# Mutating a minibinder against a Halomonadaceae coiled-coil protein

The target, a coiled coil domain-containing protein from Halomonadaceae, or possibly one domain of it: MNKRDDFIERMKANLEAWNAEIDILAAKAREAGDEARVKYHDDIERLKQRRDETRELLEELQQTSEAAWGTLRQGLEESWERLRKAFADASSHFK

The starting minibinder, 82 residues long: MSSEERLEEVLERAAERDPDIRRFLDEFRRLIAEAPSEEERRRLRRIARALSGLIALAMRLSDDPEAQEIAREIERVVDRMR

The two are predicted to dock like this:
């Protein structure tokens, strides 16, 4: 199996996990009260927007030159991990 | 005039505070300069825009008000480029 294809499939699975995390954050904000829901509304809509943009990005990554591929893969992995940590930290505020 | 130049300027301010963003910006400058075709350069710019959006969202979700303000600037530029 192609290493590029393996990475793309793994990232698609990460996007599906992201859908679940967005739903969890929205539910936590609603349970914390209407003020929290309104306060985080823009952040949740931004998550959905970036999810859609990332789906498109994966198709772009399949078309990049081999010379750029390694750097772009690392960049996406780092950006994803940074977002995942920020999201987990933000979610902890609703405990 | 160029939205790409505006994005780079905002990312430079973020990079002054964050070595990961410094690496991102420097690597994309190199990739675009070394791209084998104009088609590849355009693709790299679209990818950089998308990754900048992810970085901005991570900054927006942080507890740091200054990072949140820079994130909003990145988002404004990225959204204009769509």
């Amino acid at each position: 199996m192609n290493k590029r294809d393996d990475f793309i499939e793994r990232m698609k699975a990460n996007l599906e996990a992201w859908n679940a995390e967005i739903d969890i954050l929205a539910a936590k904000a609603r349970e914390a009260g209407d003020e929290a829901r309104v306060k985080y509304h823009d952040d949740i809509e931004r998550l959905k927007q970036r999810r859609d943009e990332t789906r498109e990005l994966l198709e772009e990554l399949q078309q990049t030159s081999e010379a750029a591929w390694g750097t772009l893969r690392q960049g996406l992995e780092e950006s994803w991990e940074r977002l995942r940590k920020a999201f987990a930290d933000a979610s902890s505020h609703f405990k | 005039m160029s939205s790409e130049e505006r994005l780079e300027e905002v990312l430079e301010r973020a990079a002054e505070r964050d070595p990961d963003i410094r690496r991102f910006l420097d690597e994309f400058r190199r990739l675009i300069a070394e791209a084998p075709s104009e088609e590849e350069r355009r693709r790299l710019r679209r990818i950089a825009r998308a990754l900048s959006g992810l970085i901005a969202l991570a900054m927006r979700l942080s507890d740091d008000p200054e990072a949140q303000e820079i994130a909003r600037e990145i988002e404004r530029v990225v959204d204009r480029m769509r």

The site was mostly helical, with a hydrophobic strip including target Trp18, Leu57, Leu72, Leu76 and Leu83. Around it lay the target's basic Arg46, Arg50 and Arg82 and acidic Glu53, Glu60 and Glu78. The binder's third helix ran along the strip, flanked by its second and fourth. All structures and effects of mutations described here were predicted, not measured.

Each design was compared with the parent sequence, meaning the best one so far. Mutation names always refer to the binder.

## The third helix and its neighbors

L51A came out behind in the prediction. Binder Leu51, midway along the third helix, had packed against target Leu57 and Leu76, whereas alanine only grazed Leu76. Binder Leu44, Ile47 and Leu54 also lost hydrophobic contacts, suggesting that the smaller side chain loosened the surrounding fit.

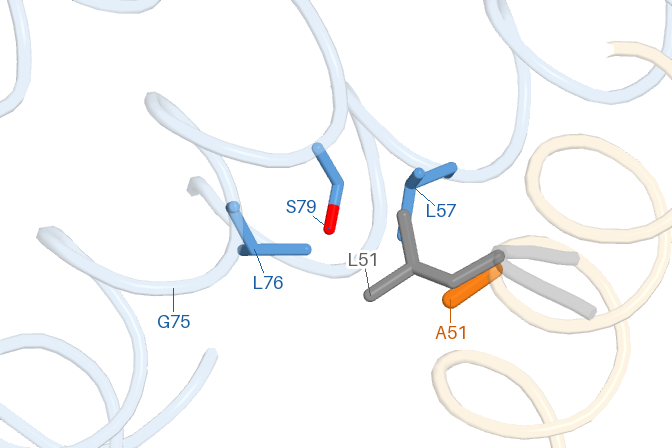
L51A near target Leu57 and Leu76, with the old side chain gray, the new one orange and target residues blue. The close-ups each come from a single predicted structure, whose polar contacts are dashed; a bond that most other predictions lack is treated as absent in the text.

The prediction placed I55Y/L61Y/V78W behind the parent sequence. Binder Tyr55 gained a hydrogen bond to target Glu78 and packed on Ser79 and Arg82, while binder Trp78 lay against target Arg50 and Glu53. However, binder Tyr61 kept only target Ala86 of leucine's partners, losing Asp43, Phe87 and Ala90. The lost packing may have outweighed the gains, though no single mutation could be blamed.

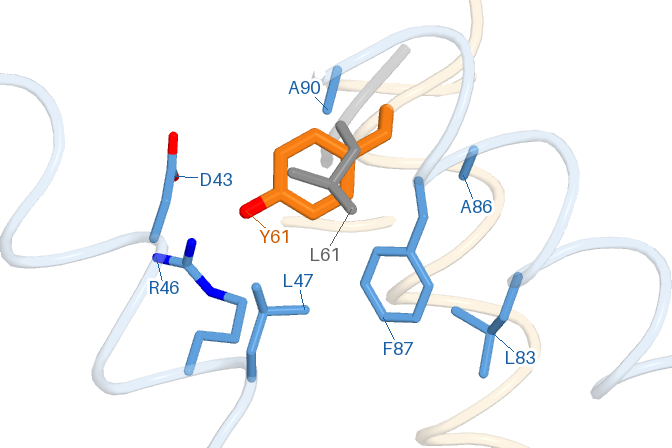
L61Y among target residues including Asp43, Ala86, Phe87 and Ala90.

With R43M, the design fell far behind, and no reliable complex was predicted. Binder Arg43, early in the third helix, had formed a salt bridge with target Glu60 while lying against Gln63 and Thr64. Methionine is long but uncharged, so the missing salt bridge was a likely cause.

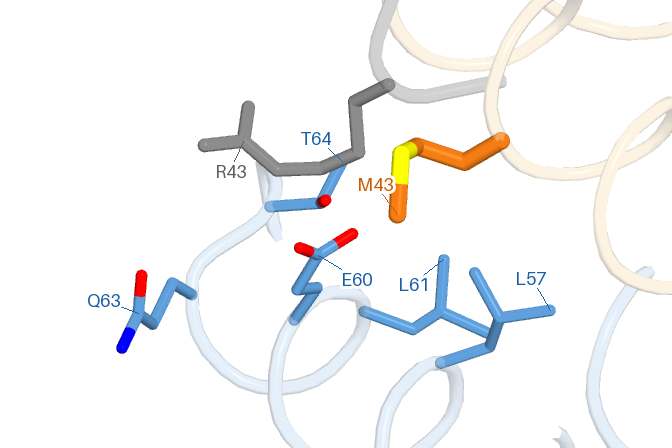
R43M beside target Glu60, Gln63 and Thr64.

L51S/L54D/A58V trailed the parent sequence. Binder Ser51 scarcely reached target Leu57 and Leu76. Binder Asp54 traded leucine's packing on target Trp18 and Ser79 for a salt bridge to Arg50, a hydrogen bond to Trp80 and contact with Leu83. Binder Val58 kept alanine's partners, target Arg82 and Leu83. Polar groups are costly to bury, which may explain why the new bonds did not compensate.

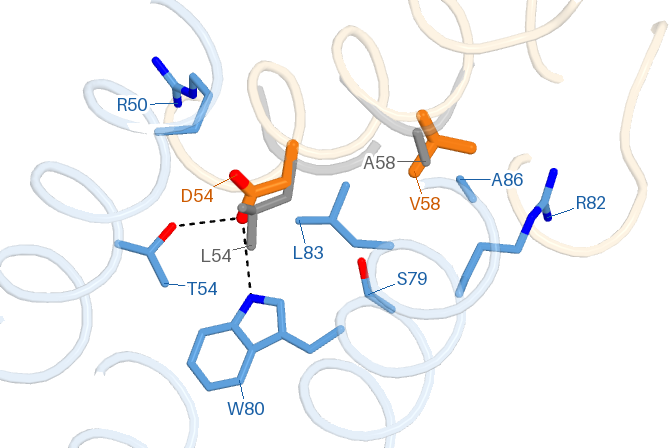
L54D and A58V with target residues including Arg50, Trp80, Arg82 and Leu83.

## The polar rim and adjoining positions

E75D, in the fourth helix, came out level with the parent sequence and was not kept. Like glutamate, binder Asp75 formed salt bridges with target Arg46 and Arg50. These flexible partners could apparently accommodate an acid one carbon shorter.

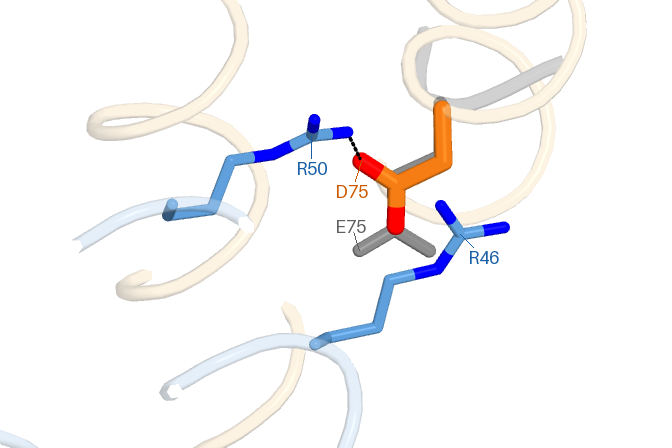
E75D facing target Arg46 and Arg50.

E40D/A58M/D79Y finished far behind, leaving the binder's placement uncertain. Binder Glu40 had hydrogen-bonded to Ser65 in the target's loop, binder Ala58 had sat against target Arg82 and Leu83, and binder Asp79 had paired with target Arg46 and Arg50. Shorter reach, crowding and lost charge were all possible causes.

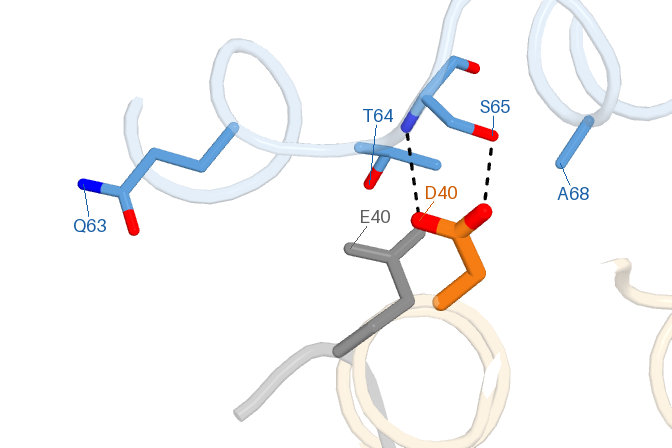
E40D by target Gln63, Thr64, Ser65 and Ala68.

For D18S/R23E/E40Q, the prediction was also far behind, with no dependable binding arrangement. Serine removed the charge that paired binder Asp18 with target Arg82. Glutamate reversed the charge of binder Arg23, formerly the partner of target Glu78, inviting repulsion. Glutamine neutralized binder Glu40 beside the target's loop. Their separate effects were unknown.

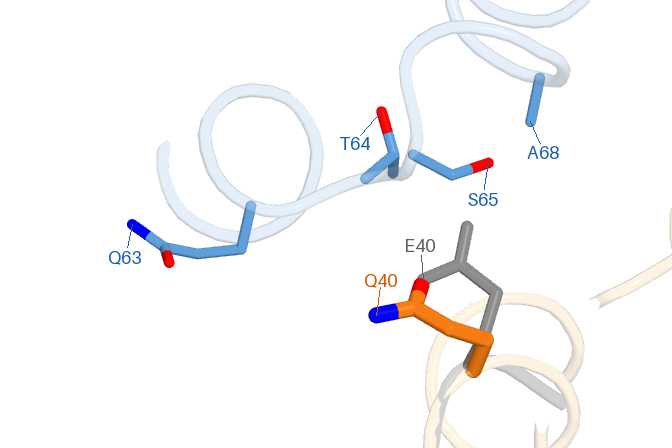
E40Q, overlaid on the parent's pose, near target Thr64 and Ser65.

D18I/E27Q/R43K landed far behind and yielded no trustworthy complex. Isoleucine could not replace binder Asp18's salt bridge to target Arg82, and glutamine removed the charge of binder Glu27 beside target Thr71. Binder Lys43 remained positive, but might not have reproduced arginine's fit against target Glu60, Gln63 and Thr64. The combination could not show whether lysine alone was tolerable.

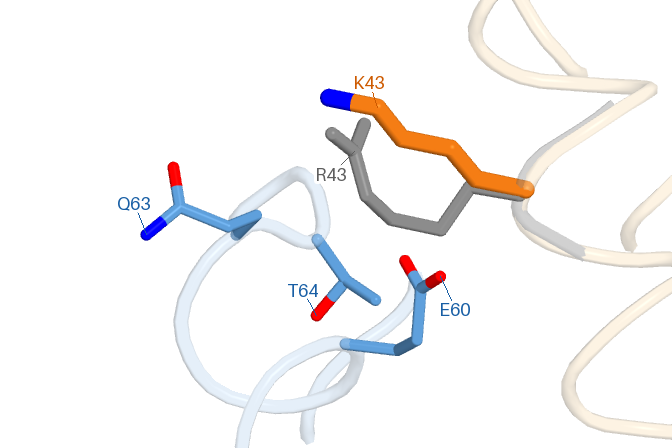
R43K, superimposed on the parent's pose, with target Glu60, Gln63 and Thr64.

L54Q/E75I/R82W put the design far behind. Binder Gln54 hydrogen-bonded to target Thr54 and Ser79 but gave up the packing on Trp18. Binder Ile75 still touched target Arg46 but lost both of glutamate's salt bridges. At the binder's C-terminus, Trp82 found no lasting contact where arginine had paired with target Glu53. Adding polarity to the hydrophobic center while removing charges from the rim probably suited neither region.

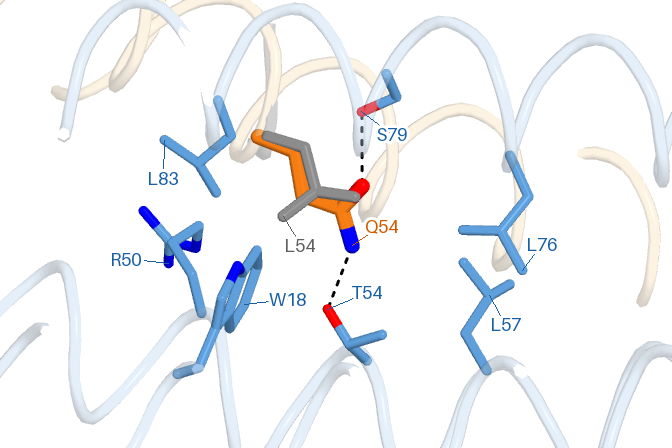
L54Q amid target residues including Trp18, Thr54 and Ser79.

The prediction was essentially unchanged by R46K, which was not carried forward. Binder Lys46, in the third helix, preserved arginine's salt bridge to target Glu60 and also packed against it. Either positive side chain seemed to serve here.

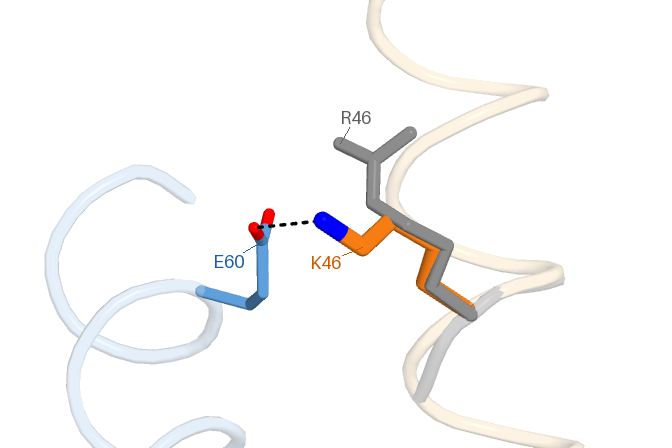
R46K next to target Glu60.

## The faces of the second and third helices

E27D came out ahead in the prediction and became the parent sequence. Binder Asp27, in the second helix, packed against target Thr71 just as glutamate had. A shorter acid has less flexibility to lose on binding, but the contacts themselves did not explain the gain.

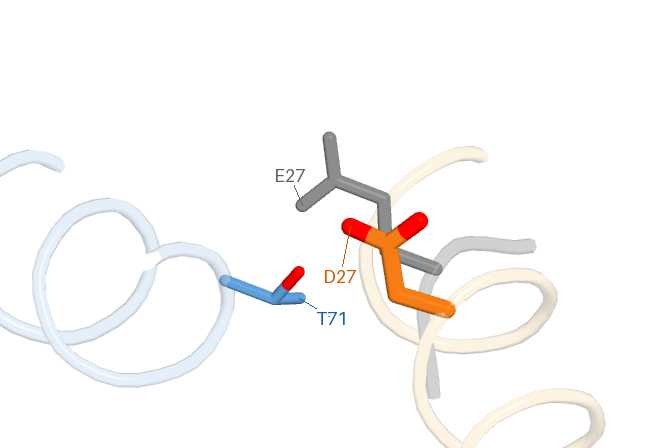
E27D alongside target Thr71.

L54A dropped far behind this new parent, and the binder could not be placed with confidence. Binder Leu54 had rested against target Trp18 and Ser79, and alanine's methyl group probably left that space unfilled. As a lone mutation, it pointed to a need for hydrophobic bulk here, consistent with the earlier designs carrying aspartate or glutamine.

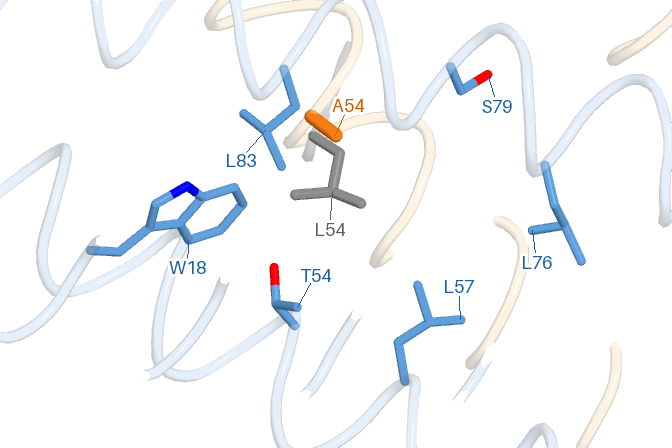
L54A surrounded by target residues including Trp18, Leu76, Ser79 and Leu83.

R30I neither gained nor lost appreciable ground, so arginine stayed. Binder Arg30, in the second helix, had hydrogen-bonded to target Thr71, while isoleucine made no persistent contact. That bond apparently contributed little, perhaps because water can readily replace a hydrogen bond at an interface's edge.

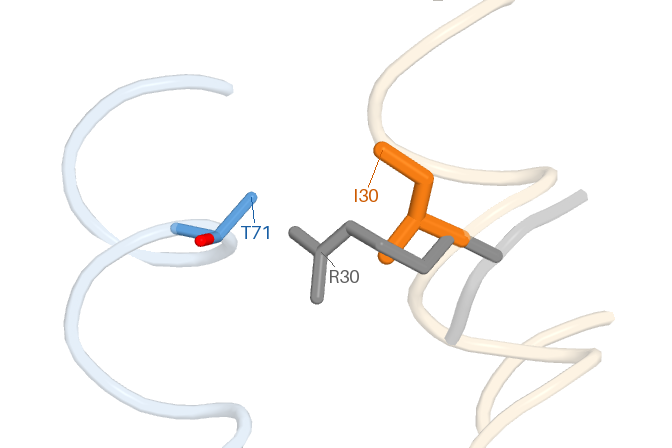
R30I near target Thr71.

R46E came out far behind, without a credible predicted complex. Binder Arg46 had paired with target Glu60, and the mutation would set acid against acid. Since lysine had been tolerated, the reversed charge was the likely problem.

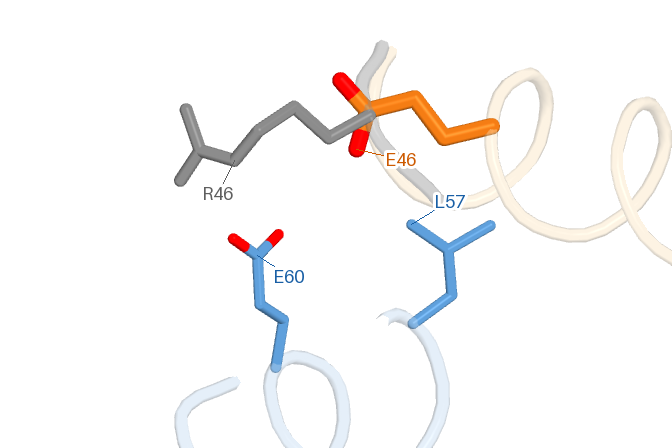
R46E with target Leu57 and Glu60.

The I47M design ended up behind the parent sequence. Binder Met47, in the third helix, retained isoleucine's packing on target Leu57, Glu60 and Leu72 and even reached Leu61. The contacts alone did not account for the setback, although the more rigid, branched isoleucine may have fitted better.

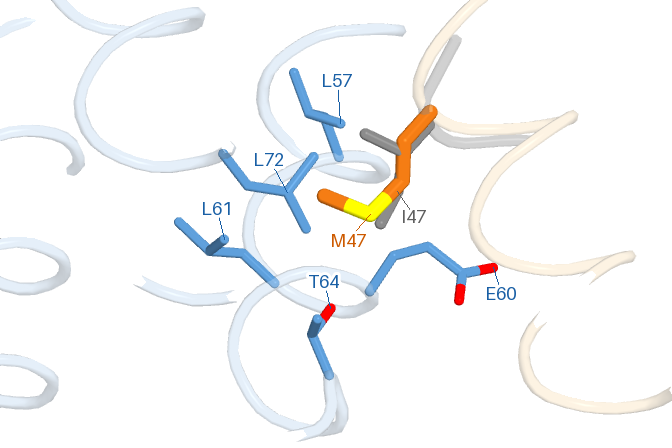
I47M among target Leu57, Glu60, Leu61, Thr64 and Leu72.

R43F/L57W/R60P was predicted to lie far behind, with the docking left unresolved. Phenylalanine removed binder Arg43's bonds to target Glu60 and Gln63. Tryptophan might have crowded the space that binder Leu57 occupied against target Leu47, Arg50 and Leu83. Proline removed binder Arg60's salt bridges to target Asp42 and Asp43 and could have distorted the helix. The loss at position 43 echoed R43M, but all three mutations could have contributed.

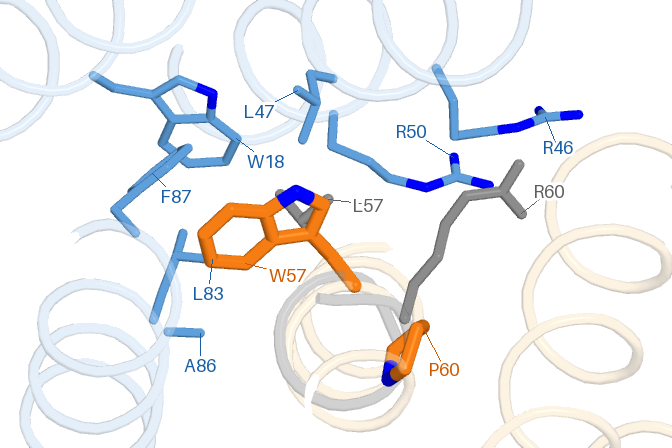
L57W and R60P, laid onto the parent's pose, near target Arg46, Leu47, Arg50 and Leu83.

D20L/A48F/R60S moved ahead in the prediction and was kept. In the parent, binder Asp20 had sat near the like-charged target Glu78; leucine instead packed against Glu78 and Arg82. Binder Ser60 gave up arginine's salt bridges to target Asp42 and Asp43, but replaced a close approach of positive charges with a hydrogen bond to target Arg46. Binder Phe48, like alanine, had no consistent target contact. Relief of repulsion at both sites was a plausible explanation, though none of these mutations was tested alone.

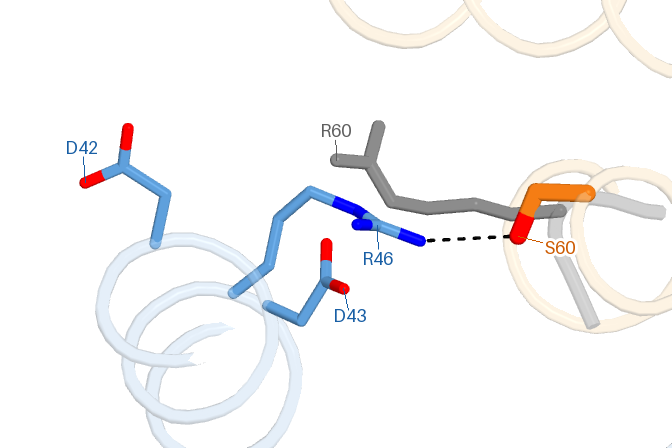
R60S with target Asp42, Asp43 and Arg46.

## What the predictions favor at this site

The best design overall carried D20L/E27D/A48F/R60S and came out ahead of the start, with a confidently predicted interface.

Its sequence: MSSEERLEEVLERAAERDPLIRRFLDDFRRLIAEAPSEEERRRLRRIFRALSGLIALAMSLSDDPEAQEIAREIERVVDRMR

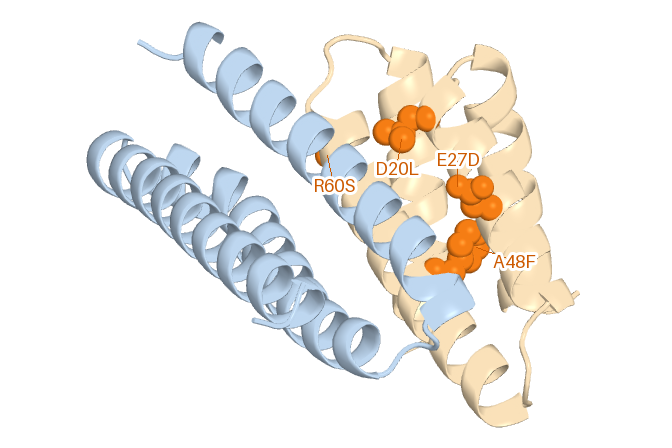
The final complex, with the target pale blue, the binder pale orange and side chains differing from the start shown as orange spheres.

The predictions favored a hydrophobic face on the binder's third helix: Ile47 against target Leu57 and Leu72, Leu51 against target Leu57 and Leu76, and Leu54 against target Trp18. Binder Leu57 and Leu61 extended that face toward target Leu83 and Phe87, though they were changed only in combinations.

Around this core, the predictions favored binder Arg43 and either arginine or lysine at binder position 46, both facing target Glu60. Either acid served at binder position 75, opposite target Arg46 and Arg50. Aspartate was preferred to glutamate at binder position 27, while the hydrogen bond from binder Arg30 appeared dispensable. With less certainty, uncharged residues suited binder positions 20 and 60, where like charges had stood close together.

The changes to avoid, on these predictions, were shrinking the central leucines or making them polar, swapping binder Ile47 for methionine, and neutralizing binder Arg43 or reversing the charge of binder Arg46.